The starting design is a nanobody that sits with its CDR3 along a strand of the replication restart protein PriB, while CDR1 and CDR2 rest on and around a neighbouring helix.

Target sequence: MVTTNRLVLSGTVCKTPVRKVSPSGIPHCQFVLEHRSTQQEAGFSRQTWCRMPIVVSGQQSQALTHSITVGSQLTVEGFISCHQGRNGLNKLVLHAEQIEFIDSGD

Starting nanobody: EVQLLESGGGEVQPGGSLRLSCAASGFYFSFNSMSWYRQAPGKQREWVSYITFAGTELYAESVKGRFTISRDNAKNTLYLQMSSLRAEDTAVYYCAKGPLFTRRPKDESRVSVWGQGTLVTVKP

A model of the two together, with the target as the first chain:
Amino acid sequence: MVTTNRLVLSGTVCKTPVRKVSPSGIPHCQFVLEHRSTQQEAGFSRQTWCRMPIVVSGQQSQALTHSITVGSQLTVEGFISCHQGRNGLNKLVLHAEQIEFIDSGD
Amino acid sequence: EVQLLESGGGEVQPGGSLRLSCAASGFYFSFNSMSWYRQAPGKQREWVSYITFAGTELYAESVKGRFTISRDNAKNTLYLQMSSLRAEDTAVYYCAKGPLFTRRPKDESRVSVWGQGTLVTVKP
């Protein structure tokens, strides 16, 4: 049985993507997606925002640092996981399984 | 609007060659993966080949060694060079727009835009 863990988030890249290689030799591309929207909740409008750390793992992730820049508008789909930061606080990371560039529509 | 326009289909003898082209417009072609699919009469559409935005190529087992996918980002054009054609390659071939990145390149549900198709007939 597949246990569902799926998040889809659209936003604007607000921190320059960085390339890292794990101790196991797996390359990663990391960036941050800033989301802002108005959502309906219980019949009321709610303004929302967040900055979601994104990680893309695997060999193909390295080329993304050449395609994604601050200001890129993307939709990212994947699964989320908590990671403990240096200050002891947990942070959520979206592990990308699909990324689409949002066309400006012009 | 996003458009994909295939060309290059036709009739060919077994063992022959054809080159399909797909002219793309309305999106940043170089920032997308692209695929070819095909649908034989009376059958479900099947994945043929995939190329990432960075140029990495994937092929269905049935066409490996015979088909070559390529892209020309300066001309916004996707290509499929088909050689050693067989009767079972007869199908309508579709150009398909994919995402910037996906872990599931063969998943038809991830295709955002389809072309109209071009018919390839390999005569018996």

Residues are numbered sequentially along each chain, not by an antibody scheme. Binder L100 and F101 form backbone hydrogen bonds with target I99, and binder R104 and R110 meet target glutamates. Both chains have an F101. All structures and binding outcomes here are a computer model's predictions, not measurements. Each variant is built on, and compared with, the best design so far, called the template.

Q: In CDR3, binder L100 lies against target L64, I68 and I99. What does L100R do?

A: Predicted binding is far weaker, and the model cannot place the binder reliably. This hydrophobic patch probably offers nothing to offset a buried charge.

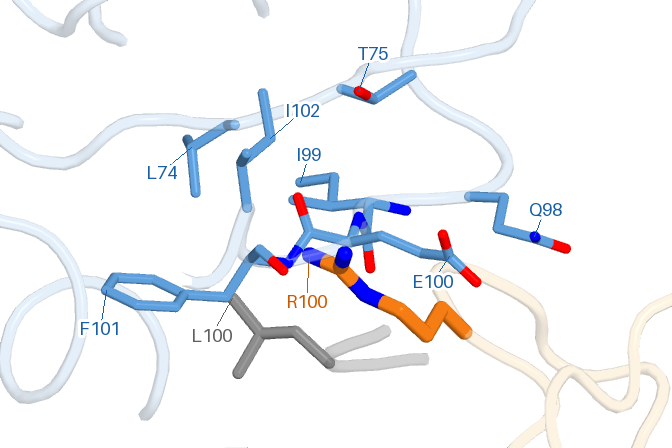
L100R is overlaid on the earlier pose, with the old side chain gray, the new one orange, and target residues including I99 and F101 blue. In every panel, a dashed line is a polar contact in that particular model; a bond that most other predictions lack is treated as absent in the text.

Q: What about L100V, which keeps a hydrophobic residue on that patch?

A: It ranks lower, with no dependable pose. Valine may be too short to fill the space.

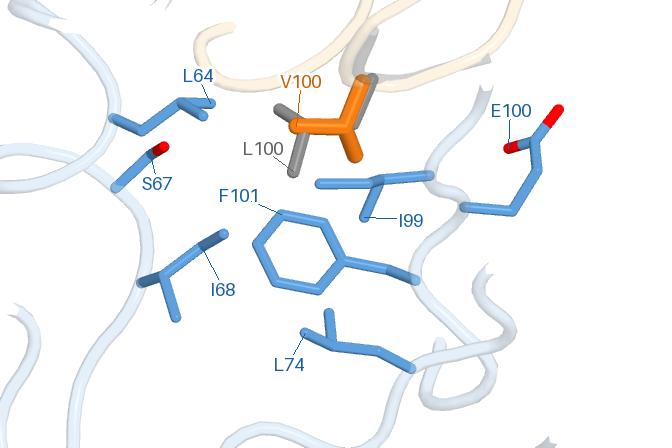
L100V is shown with target L64, I68 and I99.

Q: In CDR2, binder F53 covers A63, L64 and S67 of the target helix. How does F53M fare?

A: By the model, it is much less likely to bind. Its placement is uncertain, but flexible methionine may cover the helix less well than the ring.

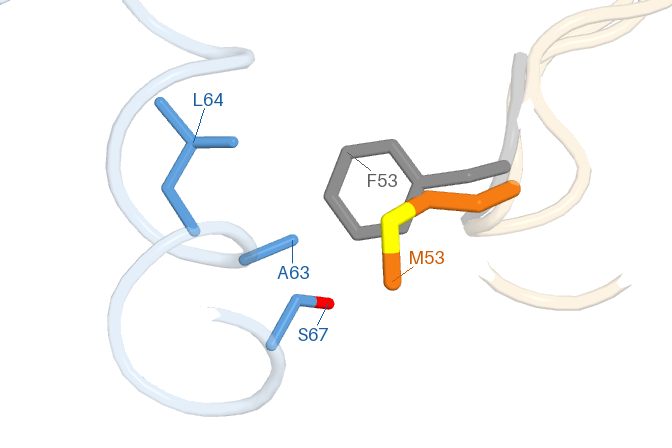
F53M is overlaid on the earlier pose beside target A63, L64 and S67.

Q: In CDR1, binder F31 touches target S67 and F101. What follows from F31R?

A: Predicted binding is far stronger, and this variant becomes the template. R31 still lies against target F101 and adds a salt bridge to target D103. Arginine seems to suit a spot where an aromatic ring adjoins an acid.

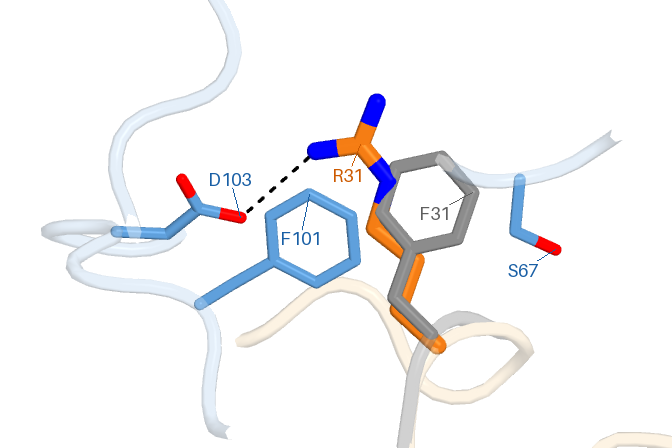
F31R is shown with target S67, F101 and D103.

Q: With binder R31 engaging target F101 and D103, what does R31M do?

A: It ranks lower. Methionine keeps the contact with target F101 but loses the salt bridge, suggesting that the charged tip contributes something beyond packing.

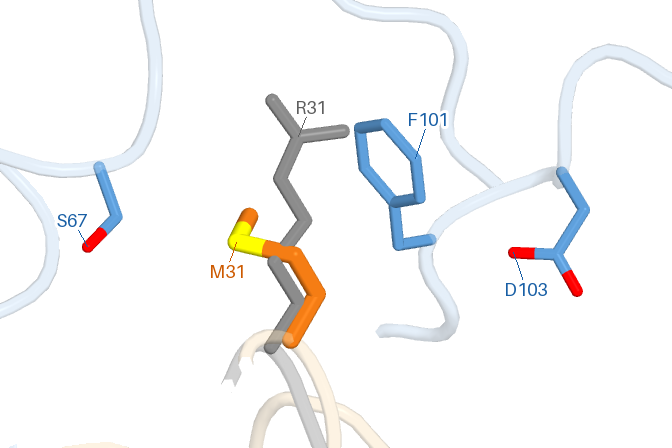
R31M appears beside target S67, F101 and D103.

Q: Binder F101 sits among target V56, Q60, L64, E97, Q98 and I99. What happens with F101M?

A: Predicted binding is greatly reduced, and no reliable pose emerges. The space between helix and strands probably favors a broad, rigid ring.

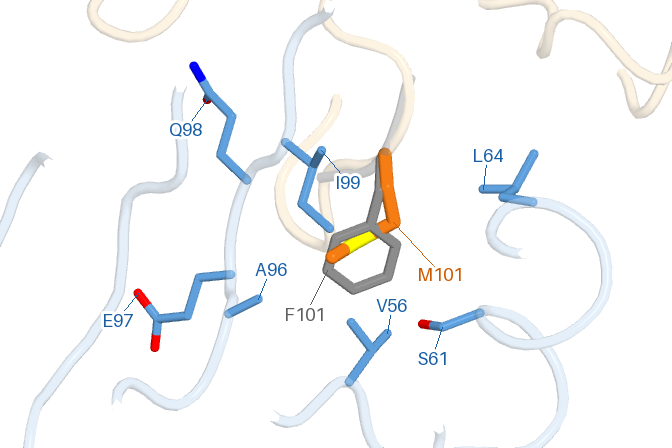
F101M is shown with target V56, L64 and I99.

Q: Binder G26 grazes target D106, R31 meets target F101 and D103, and R103 packs and pairs backbones with target E97. How does G26P+R31Y+R103K compare?

A: It ranks far lower. P26 has no lasting contact, Y31 touches target S67 and F101 without the salt bridge, and K103 keeps its hold on target E97. Losing the charge at position 31 is a plausible cause, though the replacements are not separated.

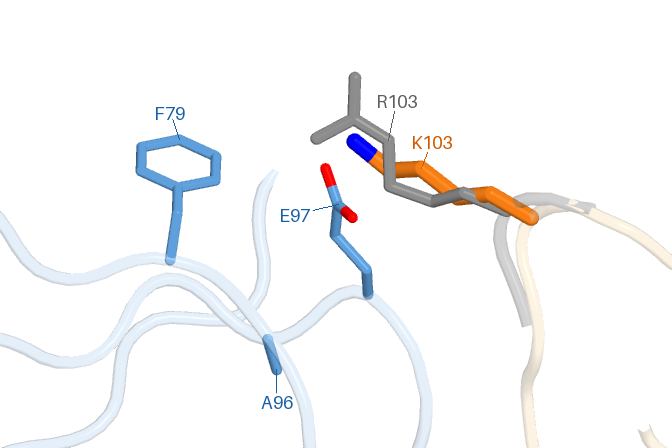
R103K is shown with target F79, A96 and E97.

Q: Binder Y28 rests on target D103 and D106, R31 meets target F101 and D103, and S112 makes no regular contact. What about Y28W+R31P+S112T?

A: The model finds it much less likely to bind and settles on no clear pose. Proline removes the charge and may distort CDR1, but the other replacements could contribute.

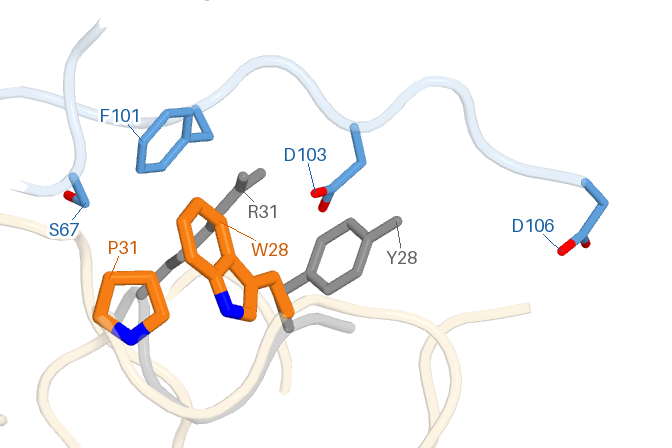
Y28W+R31P appears with target S67, F101, D103 and D106.

Q: Binder Y28 touches target D103 and D106, A54 brushes target A63, and F101 lies among target V56, L64 and I99. What does Y28H+A54K+F101K give?

A: Predicted binding is far weaker, with no trustworthy pose. Lysine in the ring's largely hydrophobic site is a likely culprit, although it is not tested alone.

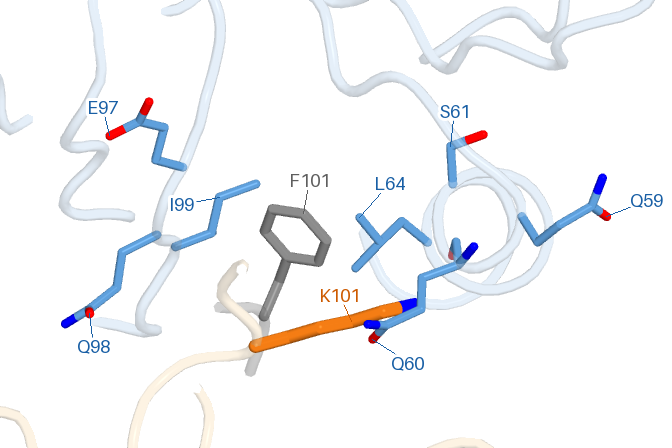
F101K is overlaid on the earlier pose near target Q60, L64 and I99.

Q: Binder Y28 meets target D103 and D106, while R31 meets target F101 and D103. Where does Y28F+R31K land?

A: Predicted binding is essentially unchanged, and the template stays. F28 only grazes target D103, while K31 lies on target F101 and hydrogen-bonds to the backbone of target S67. A long, positive side chain may matter more here than one particular salt bridge.

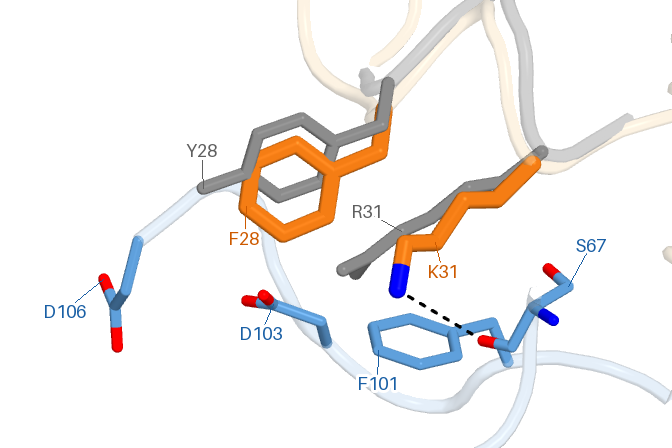
Y28F+R31K is shown with target S67, F101, D103 and D106.

Q: Binder T52 skims target Q60, and L100 contacts target L64, I68, I99 and F101. What comes of T52D+L100F?

A: It ranks higher and becomes the template. F100 retains leucine's contacts and backbone bond and also reaches target S67, while D52 remains marginal. The larger ring may fill the patch better, though the credit cannot be divided.

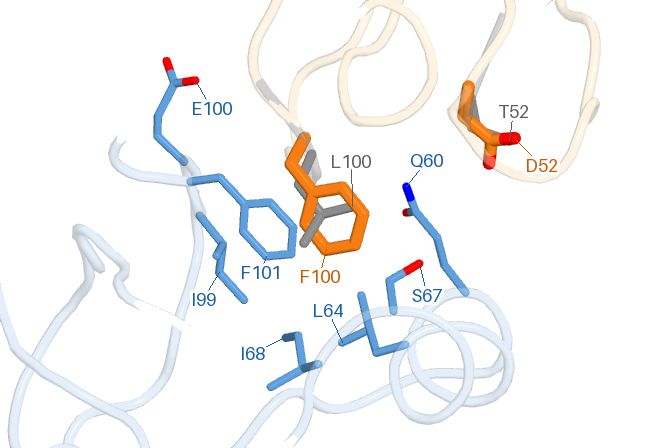
T52D+L100F appears with target Q60, L64, S67, I68 and I99.

Q: Binder F101 nestles against target V56, L64 and I99, R103 bonds to the backbone of target S57 and E97, and R104 forms a salt bridge with target E97. What does F101Y+R103N+R104L do?

A: Predicted binding is sharply reduced, and the pose is unresolved. Removing two positive charges near an acid could hurt, as could burying the tyrosine hydroxyl.

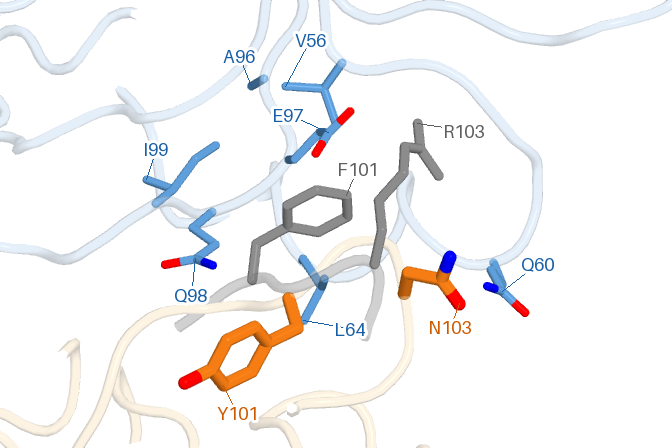
F101Y+R103N is shown with target V56, L64, E97 and I99.

Q: Binder Y28 now only brushes target D103, F53 rests on target A63 and L64, and A54 grazes target A63. How does Y28T+F53T+A54V fare?

A: Predicted binding is improved, making this the template. T28 and T53 touch the target only lightly, while V54 packs against target A63 and L64. Valine appears to take over covering the helix, which could explain why losing the ring is tolerated here but not in F53M.

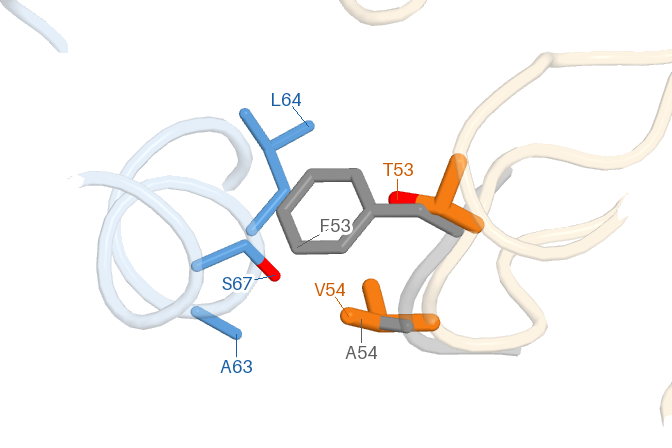
F53T+A54V appears beside target A63, L64 and S67.

Q: Binder F100 spans target L64, S67, I68, I99 and F101, while T102 skims target E97 and Q98. What about F100L+T102Y?

A: It ranks far lower. L100 lacks the contacts with target L64 and S67, Y102 leans on target Q98, and binder R103 loses its bond to target S57. New salt bridges elsewhere apparently do not compensate, and either replacement may be responsible.

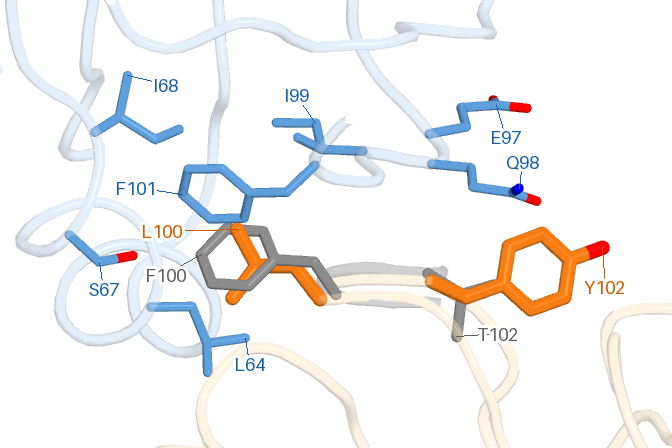
F100L+T102Y is shown with target L64, S67, Q98 and I99.

Q: Binder F100 fills the hydrophobic patch, R103 bonds to the backbone of target S57, A96 and E97, and R104 pairs with target E97. What follows from F100H+R103Q+R104E?

A: By the model, it is far less likely to bind, and no firm pose is found. Histidine is probably too polar for the patch, and E104 may repel target E97.

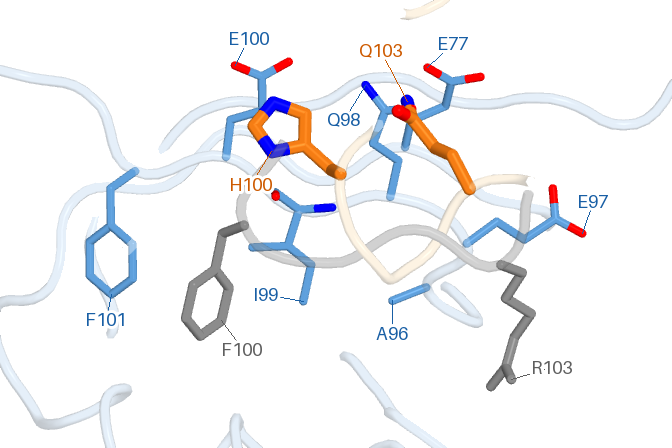
F100H+R103Q is overlaid on the earlier pose near target E77, E97 and I99.

Q: Binder T102 lightly touches target E97 and Q98, and R103 holds the target backbone at S57, A96 and E97. What does T102S+R103Y do?

A: Predicted binding is weaker. S102 sits much as threonine does, while Y103 keeps the bonds to target S57 and E97 but not A96. Arginine may be better suited to reaching several backbone carbonyls at once.

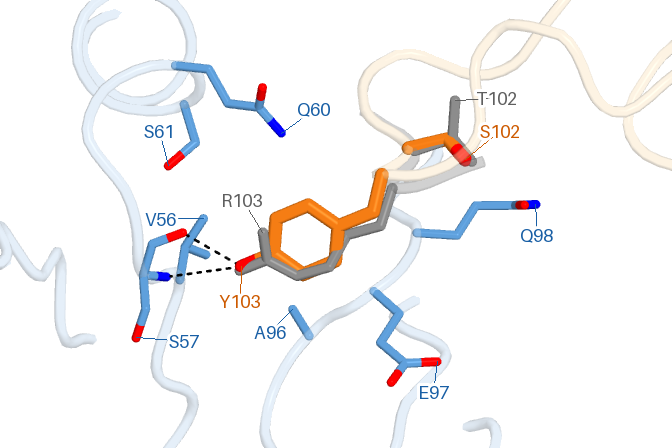
T102S+R103Y appears with target S57, A96, E97 and Q98.

Q: And R103Y alone, starting from those same backbone contacts?

A: It also ranks lower, so the tyrosine is enough to cause a drop. The bond to target A96 is again missing, and binder F100 and F101 both lose some packing. Arginine may help seat the whole loop.

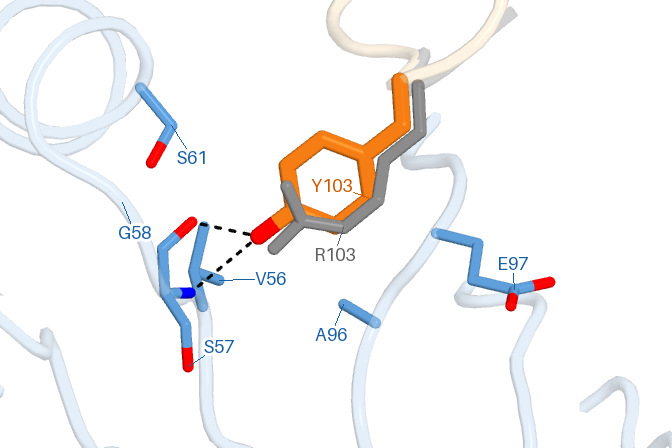
R103Y is shown with target S57, A96 and E97.

Q: Binder T56 has no stable target contact, F100 spans helix and strand, and F101 reaches target V56, S61, L64 and A96 through I99. How does T56S+F100V+F101L compare?

A: Predicted binding is reduced. The backbone bonds to target I99 survive, but V100 no longer reaches the helix, and L101 loses target V56, S61 and A96. S56 stays uninvolved, so the likely cause is that the smaller side chains underfill the core.

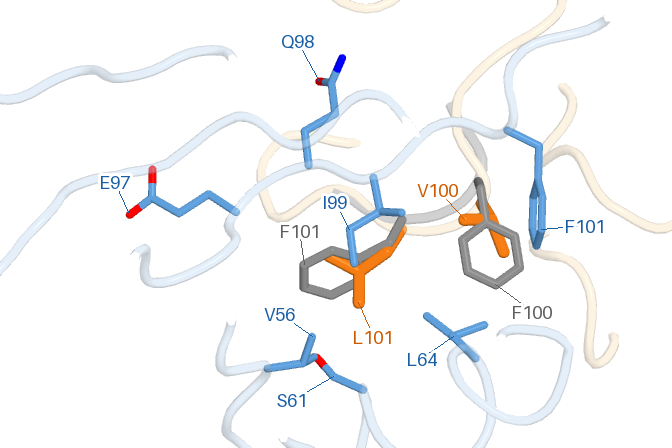
F100V+F101L appears with target V56, S61, L64 and I99.

Q: Binder F101 fills the space by target V56 and L64, T102 brushes target E97 and Q98, and R103 bonds to target S57, A96 and E97. What happens with F101L+T102S+R103P?

A: It ranks far lower. L101 makes fewer contacts, S102 remains peripheral, and P103 touches target E97 and Q98 without any of arginine's hydrogen bonds. Proline has no backbone NH to donate, so broken strand pairing probably compounds the thinner packing.

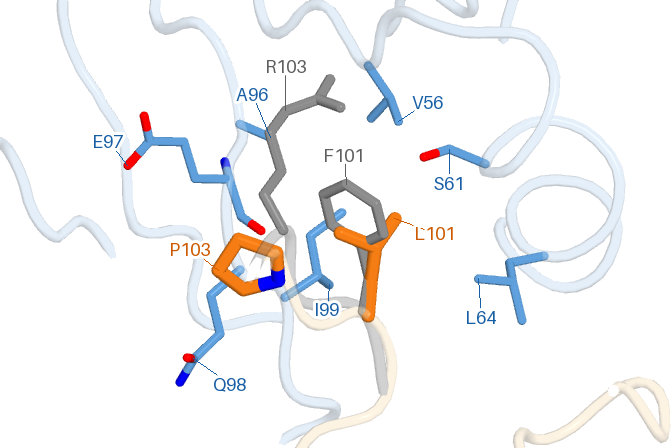
F101L+R103P is shown with target V56, L64, A96 and E97.

The highest-ranked design overall carries Y28T+F31R+T52D+F53T+A54V+L100F. Its interface is modelled with confidence, and its predicted binding is far stronger than that of the start.

Final nanobody: EVQLLESGGGEVQPGGSLRLSCAASGFTFSRNSMSWYRQAPGKQREWVSYIDTVGTELYAESVKGRFTISRDNAKNTLYLQMSSLRAEDTAVYYCAKGPFFTRRPKDESRVSVWGQGTLVTVKP

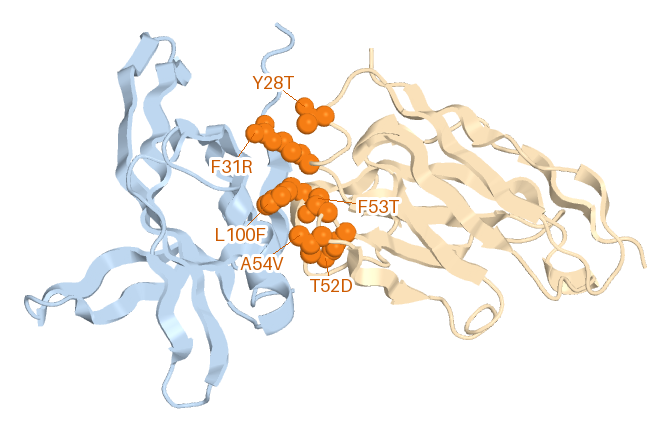
The final complex shows the target in pale blue and the binder in pale orange, with side chains that differ from the start as orange spheres.

Against PriB, the predictions favor a CDR3 that pairs its backbone with target E97 and I99 and sets phenylalanines at binder positions 100 and 101 between the helix and strands. They favor arginine at binder 103, where it bonds to the target backbone. Binder R104 and R110 complement target E97 and E77, though neither is tested alone.

Around that core, binder position 31 does best with a long, positive side chain lying on target F101, even though the salt bridge to target D103 is absent from the final model. CDR2 appears to need hydrophobic cover for target A63 and L64, from either F53 or V54. The predictions disfavor charged or smaller residues at binder 100 and 101, uncharged residues at 31, and variants that put proline in the pairing segment or strip positive charge from beside target E97.